Designing a minibinder against a YbjN domain-containing protein

The starting design is a 64-residue minibinder that lays a four-stranded sheet against a helical surface of its target, a YbjN domain-containing protein from [Ruminococcus] lactaris. All structures and binding effects described here are computed, not measured.

Target sequence: MANMTAKMVSAYLTADDFQHTLLGEEEDVIETGMGGLDNIDHLGLYLFFDEDGNYVHIRTKEYVKIPENLKEKIYPVINELNLNFRWCTFVINTDNELIVKMDAILDMDTCGEECKELIYRTVGICDEAYPTIMKALWA

Starting design: QKEIKMSDFSSEQLKNLQVIETEQDDDGNVYMFLYDKKEKKLYVFIVTKSGKKGSKSRFFELDV

A model of the two together, with the target as the first chain:
């Protein structure tokens, strides 16, 4: 059975000409992204919808890969990012990918607009933080 | 056609809704048709394409 909220968000994005793909066996995942950013060429995102359609989990797809030998160096920078940015959490996963993620409560009557806003906020935060991350890794 | 809100539905009513078809017209508006199998009522979720302010979502019970 298709996820109602995910399909409603997909319908909203479709009408808005916002490229995305509805994925998953239950059609409860949206894959999307944005290009033409100030510091990043393109950033991908996944939106995960719960079974009841009340919540969305958004996280980055292939944001920044952290070399193993630089993890200890980058942890303090990640803490500073989490201190300075709202909405999103910066974490390194078990594959040494820097992930930016958030969770939000959705209203079915406005879920399309809400998810579009959350996508833009996530992308904007990732793009704004990117120079700080790159400087910490490579400067 | 009567405009309604998804928030007017109880949790049990939401479980009875099924997406039966989604269409997009030549102007880019999206229509998602929903069927309530218990009450045997048809609904449509319409997203009207908007240029600069973003699209607008509205929900309607379809009258026979």
């Amino acid at each position: 059975m298709a996820n109602m909220t995910a399909k409603m968000v997909s319908a909203y994005l479709t009408a808005d000409d916002f490229q995305h793909t509805l994925l998953g066996e239950e059609e409860d995942v949206i894959e999307t992204g944005m290009g033409g950013l100030d510091n990043i060429d393109h950033l991908g995102l996944y939106l995960f919808f719960d079974e009841d359609g009340n919540y969305v989990h958004i996280r980055t797809k292939e944001y920044v890969k952290i070399p193993e030998n630089l993890k200890e160096k980058i942890y303090p920078v990640i803490n500073e990012l989490n201190l300075n940015f709202r909405w999103c959490t910066f974490v390194i996963n078990t594959d040494n990918e820097l992930i930016v993620k958030m969770d939000a409560i959705l209203d079915m009557d406005t879920c399309g607009e809400e998810c579009k806003e959350l996508i833009y906020r996530t992308v904007g935060i990732c793009d704004e933080a990117y120079p700080t991350i790159m400087k910490a890794l490579w400067a | 056609q009567k405009e309604i809100k998804m928030s007017d539905f109880s949790s049990e009513q939401l479980k009875n809704l099924q997406v039966i078809e989604t269409e997009q017209d030549d102007d880019g508006n999206v229509y998602m048709f929903l069927y309530d199998k218990k009450e045997k009522k048809l609904y449509v979720f319409i997203v009207t394409k908007s240029g600069k302010k973003g699209s607008k979502s509205r929900f309607f019970e379809l009258d026979v």

Target residues are labelled as such throughout, and all others belong to the binder. On the sheet, V19, M32, L34 and F45 cover the patch formed by target M4, K7, M8 and A11. Further along, V30 and V47 flank target A11 and A15, S55 hydrogen-bonds to target Y12 and D16, and K49 forms a salt bridge with target D17. To one side, the loop residues K5, M6 and S7, with L14 from the binder's helix, meet the target loop bearing M108 and D109. Each variant is made from the best design so far and compared with it.

1. The model says K5R, S7N and V30W together greatly weaken the interface. Beforehand, K5 and S7 engage target D109, while V30 rests against target A11, T14 and A15. Tryptophan may be too bulky there, but the variant cannot be placed reliably on the target, so its contacts are unknown. The starting design stays.

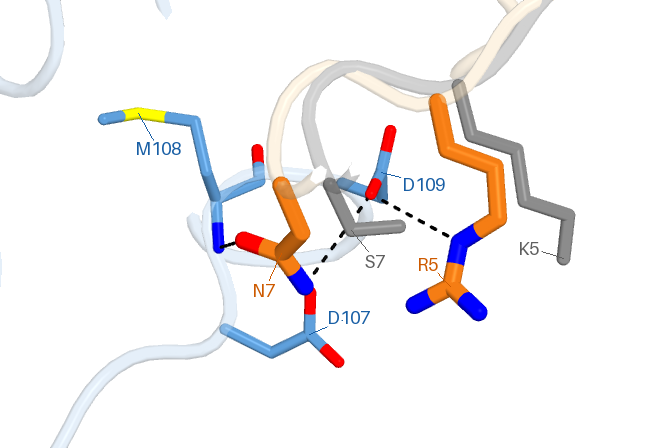
S7N and K5R are shown near target D107, M108 and D109, with old side chains gray, new ones orange and target residues blue. Each close-up shows one of several predicted models, with close polar atoms joined by dashes; the text counts only contacts that most of the models share.

2. Once L14D, V30T, F45V and S55L are in the sequence, predicted affinity is far lower. No dependable bound structure emerges. Plausible costs include putting a charge where L14 meets target M108, adding a hydroxyl at the largely nonpolar V30 site, and shrinking the side chain that covers target M8 and A11. None of the replacements is kept.

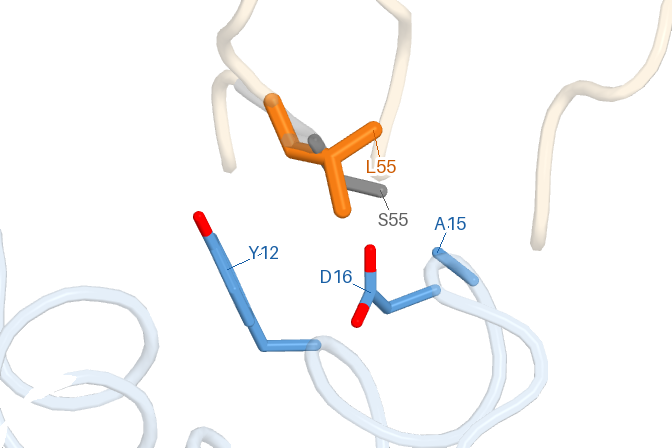
S55L is shown with target Y12, A15 and D16.

3. Versus the best design so far, the variant with M6F, G28K and F45R is predicted to bind much worse. M6 and F45 originally share target M8, and G28 just grazes target A15. Bringing long, charged side chains to this nonpolar surface is probably costly, although the new arrangement is too uncertain to show it. The variant is dropped.

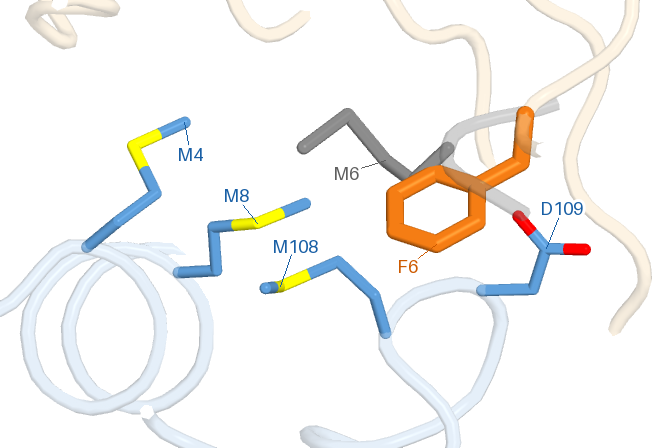
M6F is shown with target M4, M8, M108 and D109.

4. With Q1N, L34I and S55I, affinity is estimated to be higher than that of the best design so far. Position 1 makes no lasting contact, and I34 meets target M4 as leucine did. The clearest change is on the fourth strand, where I55 gives up serine's hydrogen bonds and lies against target Y12 and D16. Added nonpolar contact may outweigh those bonds, though this replacement is not tested alone. All three are carried forward.

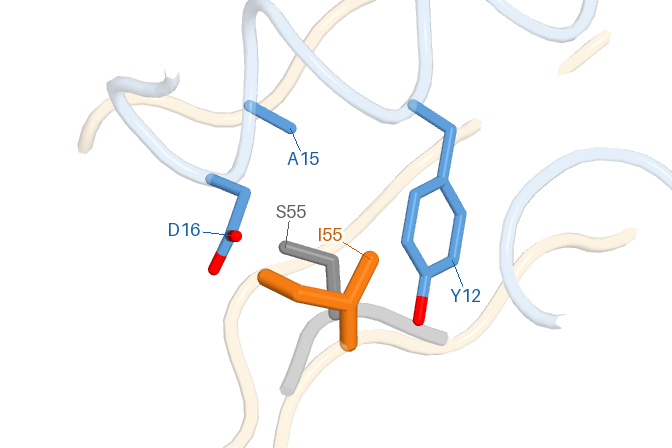
S55I is shown with target Y12, A15 and D16.

5. According to the model, F45L, V47I and I55R weaken the interface sharply. I47 keeps valine's partners, but L45 loses target A11 while retaining target M8, and R55 loses steady contact with target Y12 and D16. Thinner coverage of the target helix is a possible cause, and the variant is set aside.

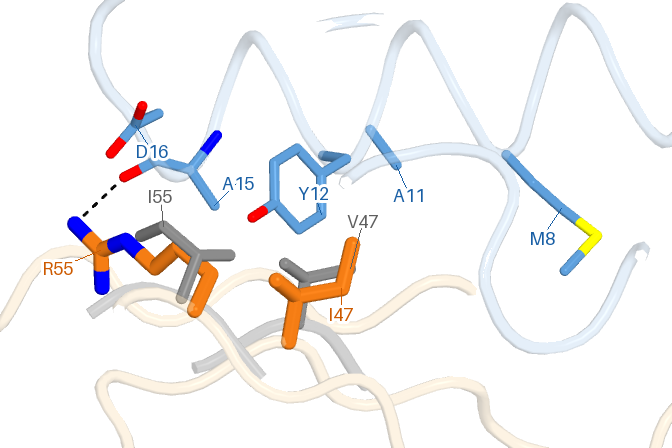
V47I and I55R are shown with target M8, A11, Y12, A15 and D16.

6. With M6W, Q24M, F45V and I55V in place, affinity is expected to fall steeply. W6 keeps methionine's partners and leans on target D109, but K5 and S7 lose their hold on that residue, suggesting that the large ring disturbs the loop. M24 cannot make glutamine's hydrogen bond to the target T14 backbone, and V45 no longer reaches target A11. V55 adds target A15, but nothing is retained.

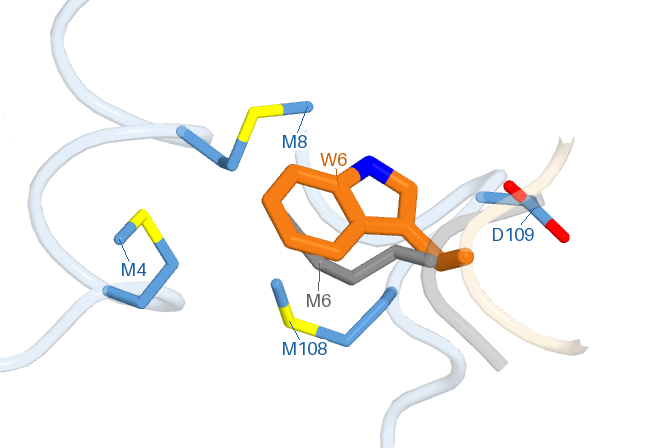
M6W is shown with target M4, M8, M108 and D109.

7. Against the best design so far, the K5H, M6W, M32L and K49Y variant binds far worse in the prediction. Its position on the target is unresolved, leaving only the old contacts as clues. Tyrosine cannot reproduce the K49 salt bridge to target D17, and the flexible methionines beside target M8 give way to less adaptable shapes. The variant is discarded.

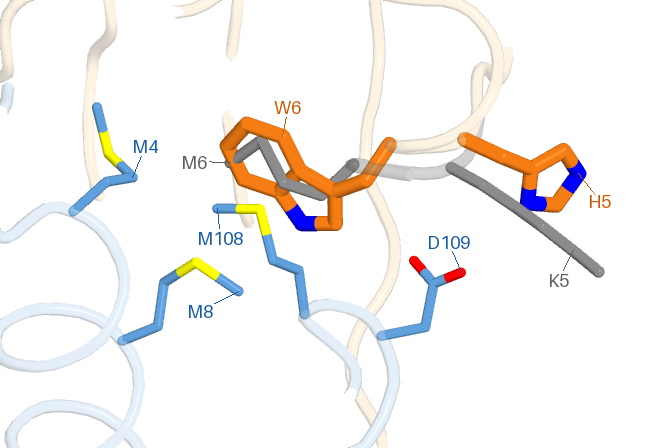
M6W and K5H are shown with target M4, M8, M108 and D109.

8. Estimated affinity with M6Y, S7H, L17V and I55S is far below that of the best design so far. Rings enter the loop facing target D109, the side chain next to target M4 shortens, and isoleucine's bulk against target Y12 disappears. Any of these could matter, since the model settles on no trustworthy complex. None is kept.

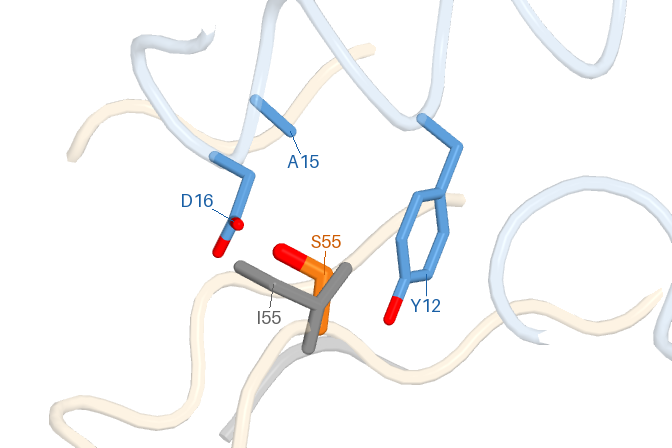
I55S is shown with target Y12, A15 and D16.

9. The model says S11K, F45Y, K49R and F59L strengthen the interface. K11 reaches from the binder's helix to form a salt bridge with target D52, where serine had no regular partner. R49 trades the salt bridge to target D17 for a hydrogen bond to the target A15 backbone and contact with target D16. Y45 keeps target M8 but loses target A11, and position 59 stays out of contact. The new polar links may explain the gain, and all four replacements are carried forward.

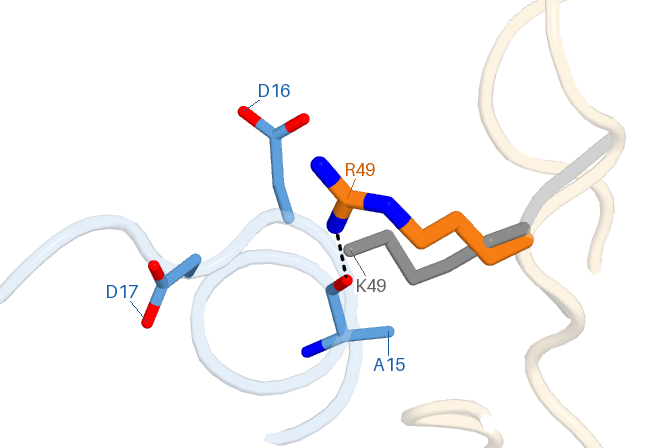
K49R is shown with target A15, D16 and D17.

10. Once M6R, L14R and I55T are introduced, computed affinity is much lower. R6 hydrogen-bonds to the target M108 backbone but leaves target M4, and T55 hydrogen-bonds to target Y12 and D16. Elsewhere, Q24 loses its bond to target T14. Both arginines lie against the nonpolar target M108, where sheltering their charges probably costs more than the new bonds return. The variant is dropped.

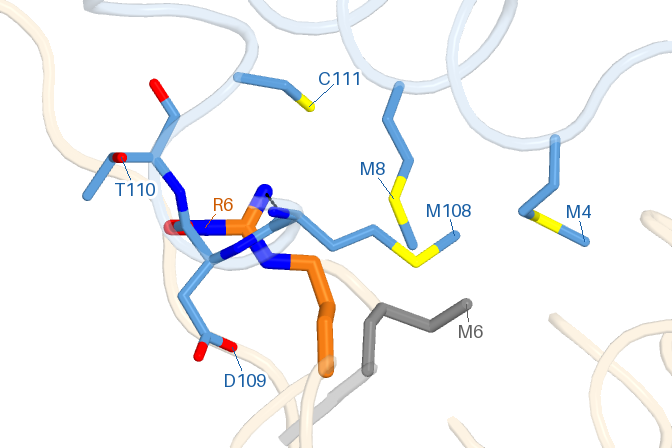
M6R is shown with target M4, M8, M108, D109, T110 and C111.

11. Compared with the best design so far, S7D, Q24Y, V30F and R49V give much worse predicted binding. D7 brings a negative charge close to target D107 and D109, which likely repel it. F30 keeps only target A11 of valine's partners, while Y24 and V49 forfeit hydrogen bonds to the target backbone. The K11 salt bridge also disappears, and none of the replacements is kept.

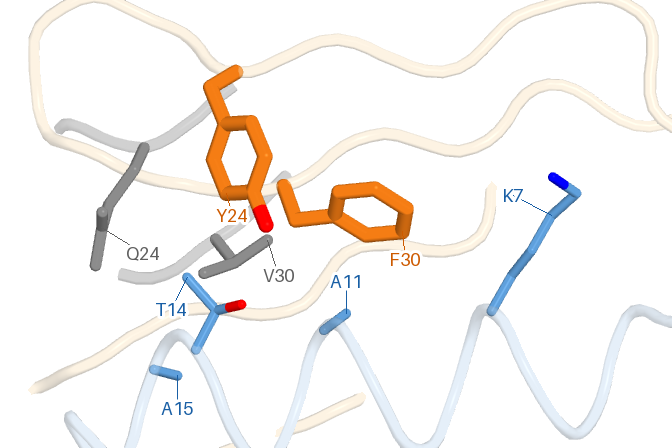
V30F and Q24Y are shown with target K7, A11, T14 and A15.

12. The affinity of the M6Y, S7Y, V19Q and I55W variant is estimated to be far lower than that of the best design so far. Y6 and W55 retain their predecessors' contacts. However, Y7 loses serine's hydrogen bonds to target D109, the polar Q19 lets go of target M4, and R49 loses its bond to target A15. These losses may account for the result, and the variant is set aside.

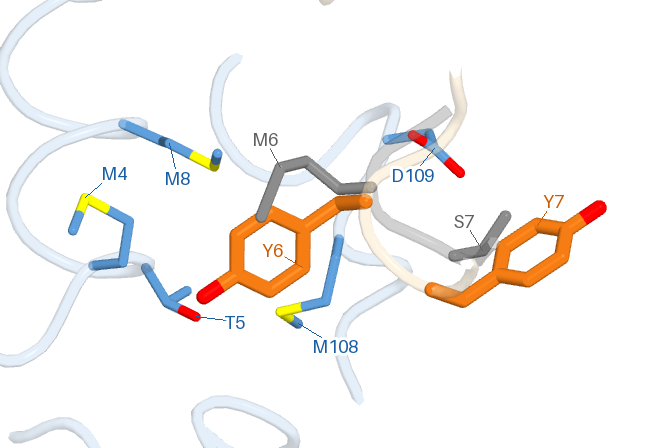
M6Y and S7Y are shown with target M4, T5, M8, M108 and D109.

13. In the model, M6Q, Y45F, R49P and I55V weaken the interface. Q6 gains a hydrogen bond to the target M108 backbone but loses target M4. P49 cannot donate arginine's bond to target A15, and proline may also strain the strand. F45 regains target A11 and V55 keeps isoleucine's partners, apparently without making up the difference. Nothing is carried forward.

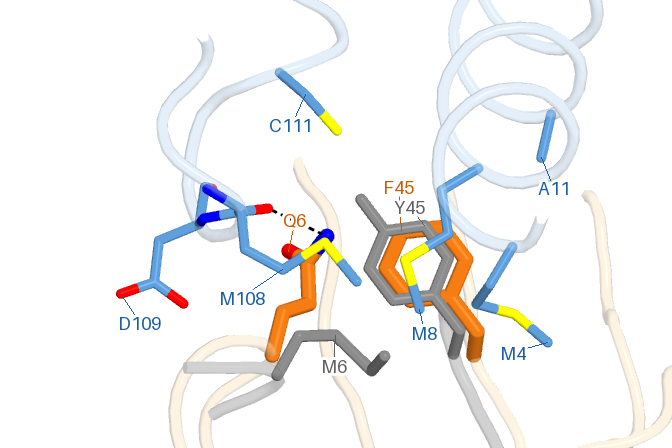
M6Q and Y45F are shown with target M4, M8, A11, M108, D109 and C111.

14. With D26K, D27G, T48N and S50D in the sequence, predicted affinity is about unchanged. These loop and third-strand positions make no persistent contact with the target before or after, which may be why even changes of charge are tolerated. The best design so far stays as it is.

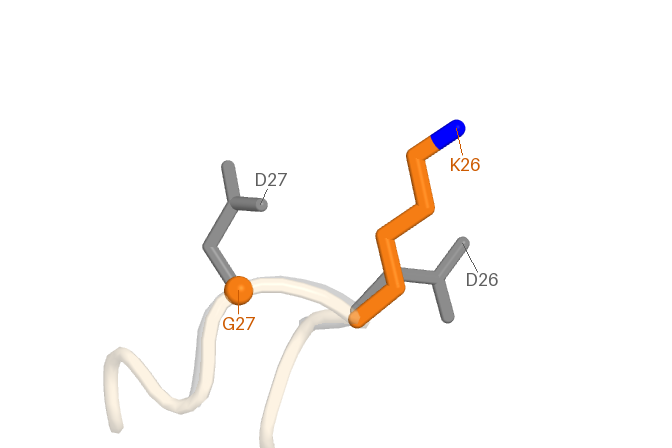
D26K and D27G are shown, with no target residue near enough to draw.

15. Versus the best design so far, the Q18E, D27G, F33Y and S57T variant is predicted to bind better. On the fourth strand, S57 only skims target D109, whereas T57 rests against target Y12. Threonine suits a strand and offers a methyl group to the aromatic ring, a plausible source of the gain. The other replacements make no stable target contact but could act through the fold. All four are carried forward.

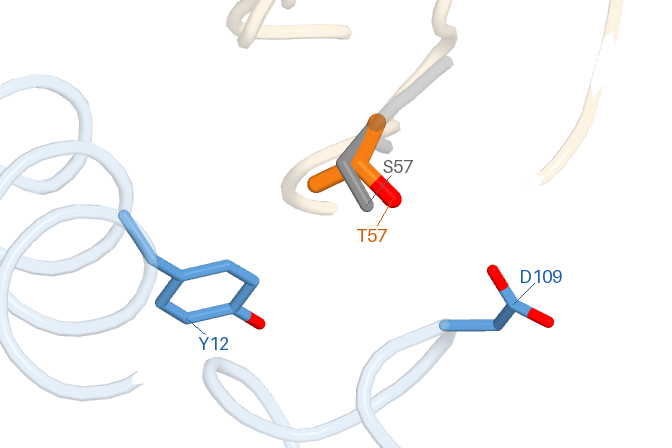
S57T is shown with target Y12 and D109.

16. With S7N, L17F and I55K, estimated affinity is close to that of the best design so far. N7 hydrogen-bonds to target D107 as well as target D109, and F17 meets target M4 more fully than leucine did. K55 disengages and R49 loses its hydrogen bond, but S50 now bonds to target D16 and K56 contacts target Y12. Gains and losses seem to cancel, and the variant is not adopted.

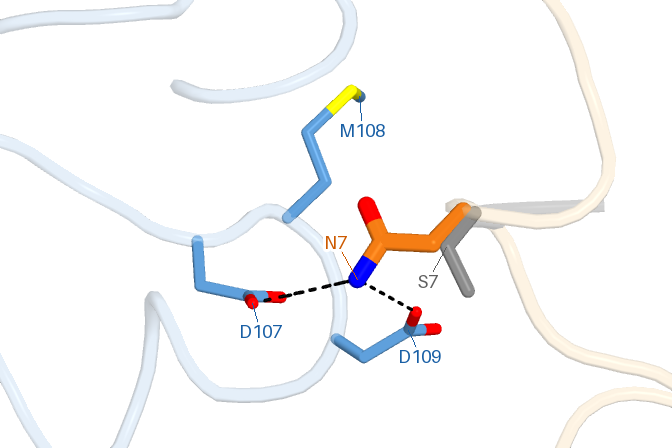
S7N is shown with target D107, M108 and D109.

17. The model says L14I, E23V, N29S and R58S leave the interface essentially intact. I14 preserves the nonpolar contact between the binder's helix and target M108, suggesting that either isomer fits. The strand replacements have no regular target partners. The best design so far is retained.

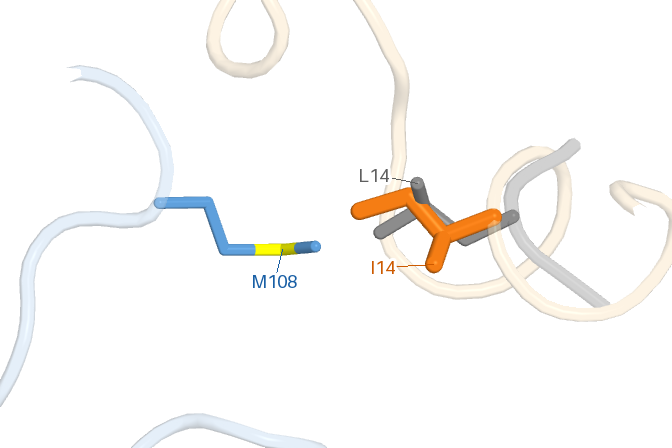
L14I is shown with target M108.

18. Once M6I, S7Y, L17Y and T57V are present, expected affinity drops greatly. The branched I6 loses target M4 and M8 and the backbone hydrogen bond to target D109. Y7 and K5 also lose their grip on target D109, so the whole loop seems less well seated. V57 only brushes target Y12, and position 17 remains marginal beside target M4. The variant is discarded.

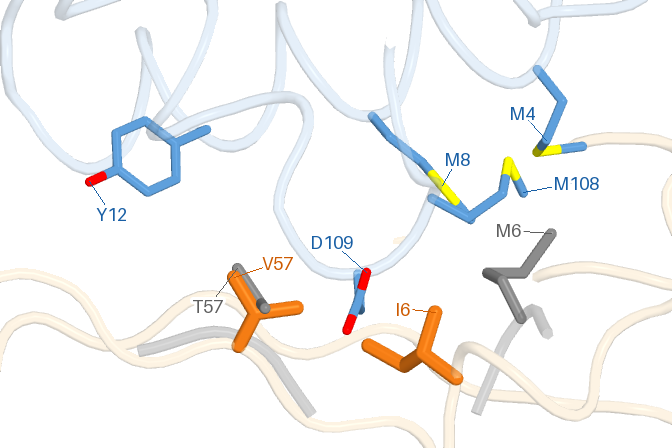
M6I and T57V are shown with target M4, M8, Y12, M108 and D109.

19. Relative to the best design so far, K5T, L17S and I55T give worse modelled binding. The shorter T5 scarcely reaches target D109, and S17, like leucine, hardly meets target M4. T55 gains hydrogen bonds to target Y12 and D16 but gives up close packing with target A15 and D16. Reduced packing may explain the decline, and the replacements are not kept.

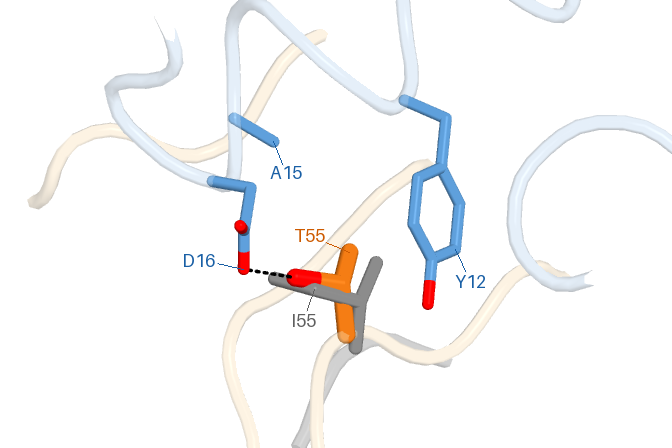
I55T is shown with target Y12, A15 and D16.

The best design overall is variant 15, which carries Q1N, S11K, Q18E, D27G, F33Y, L34I, F45Y, K49R, S55I, S57T and F59L. It is predicted to bind far better than the starting design, and its interface is modelled with confidence.

Final design: NKEIKMSDFSKEQLKNLEVIETEQDDGGNVYMYIYDKKEKKLYVYIVTRSGKKGIKTRLFELDV

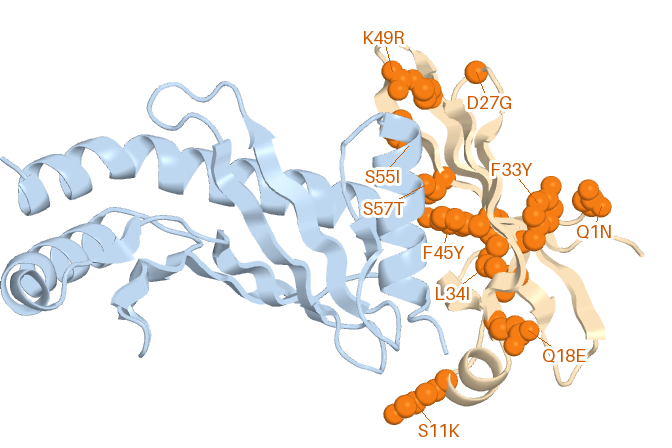
The whole final complex is shown with the target pale blue, the binder pale orange and side chains that differ from the start as orange spheres.

The predictions favor a largely nonpolar sheet over the target helix: V19, M32 and I34 around target M4, K7 and M8, an aromatic residue at 45, and compact valines at 30 and 47 over target A11 and A15. They favor I55 and T57 beside target Y12, although lysine at 55 is tolerated in a variant that gains contacts elsewhere. At the rim, the favored side chains are polar, with Q24 and R49 bonding to the target backbone and K11 able to reach target D52.

At the target loop, the predictions favor K5, flexible methionine at 6, a small neutral hydrogen-bonding residue such as serine or asparagine at 7, and leucine or isoleucine at 14. Because replacements always come in groups, these preferences are inferences. On the same basis, the predictions argue against replacing M6, putting rings at 7 or 30, shrinking position 45, placing charge at 14 or 45, and bringing an acidic side chain near target D107 and D109.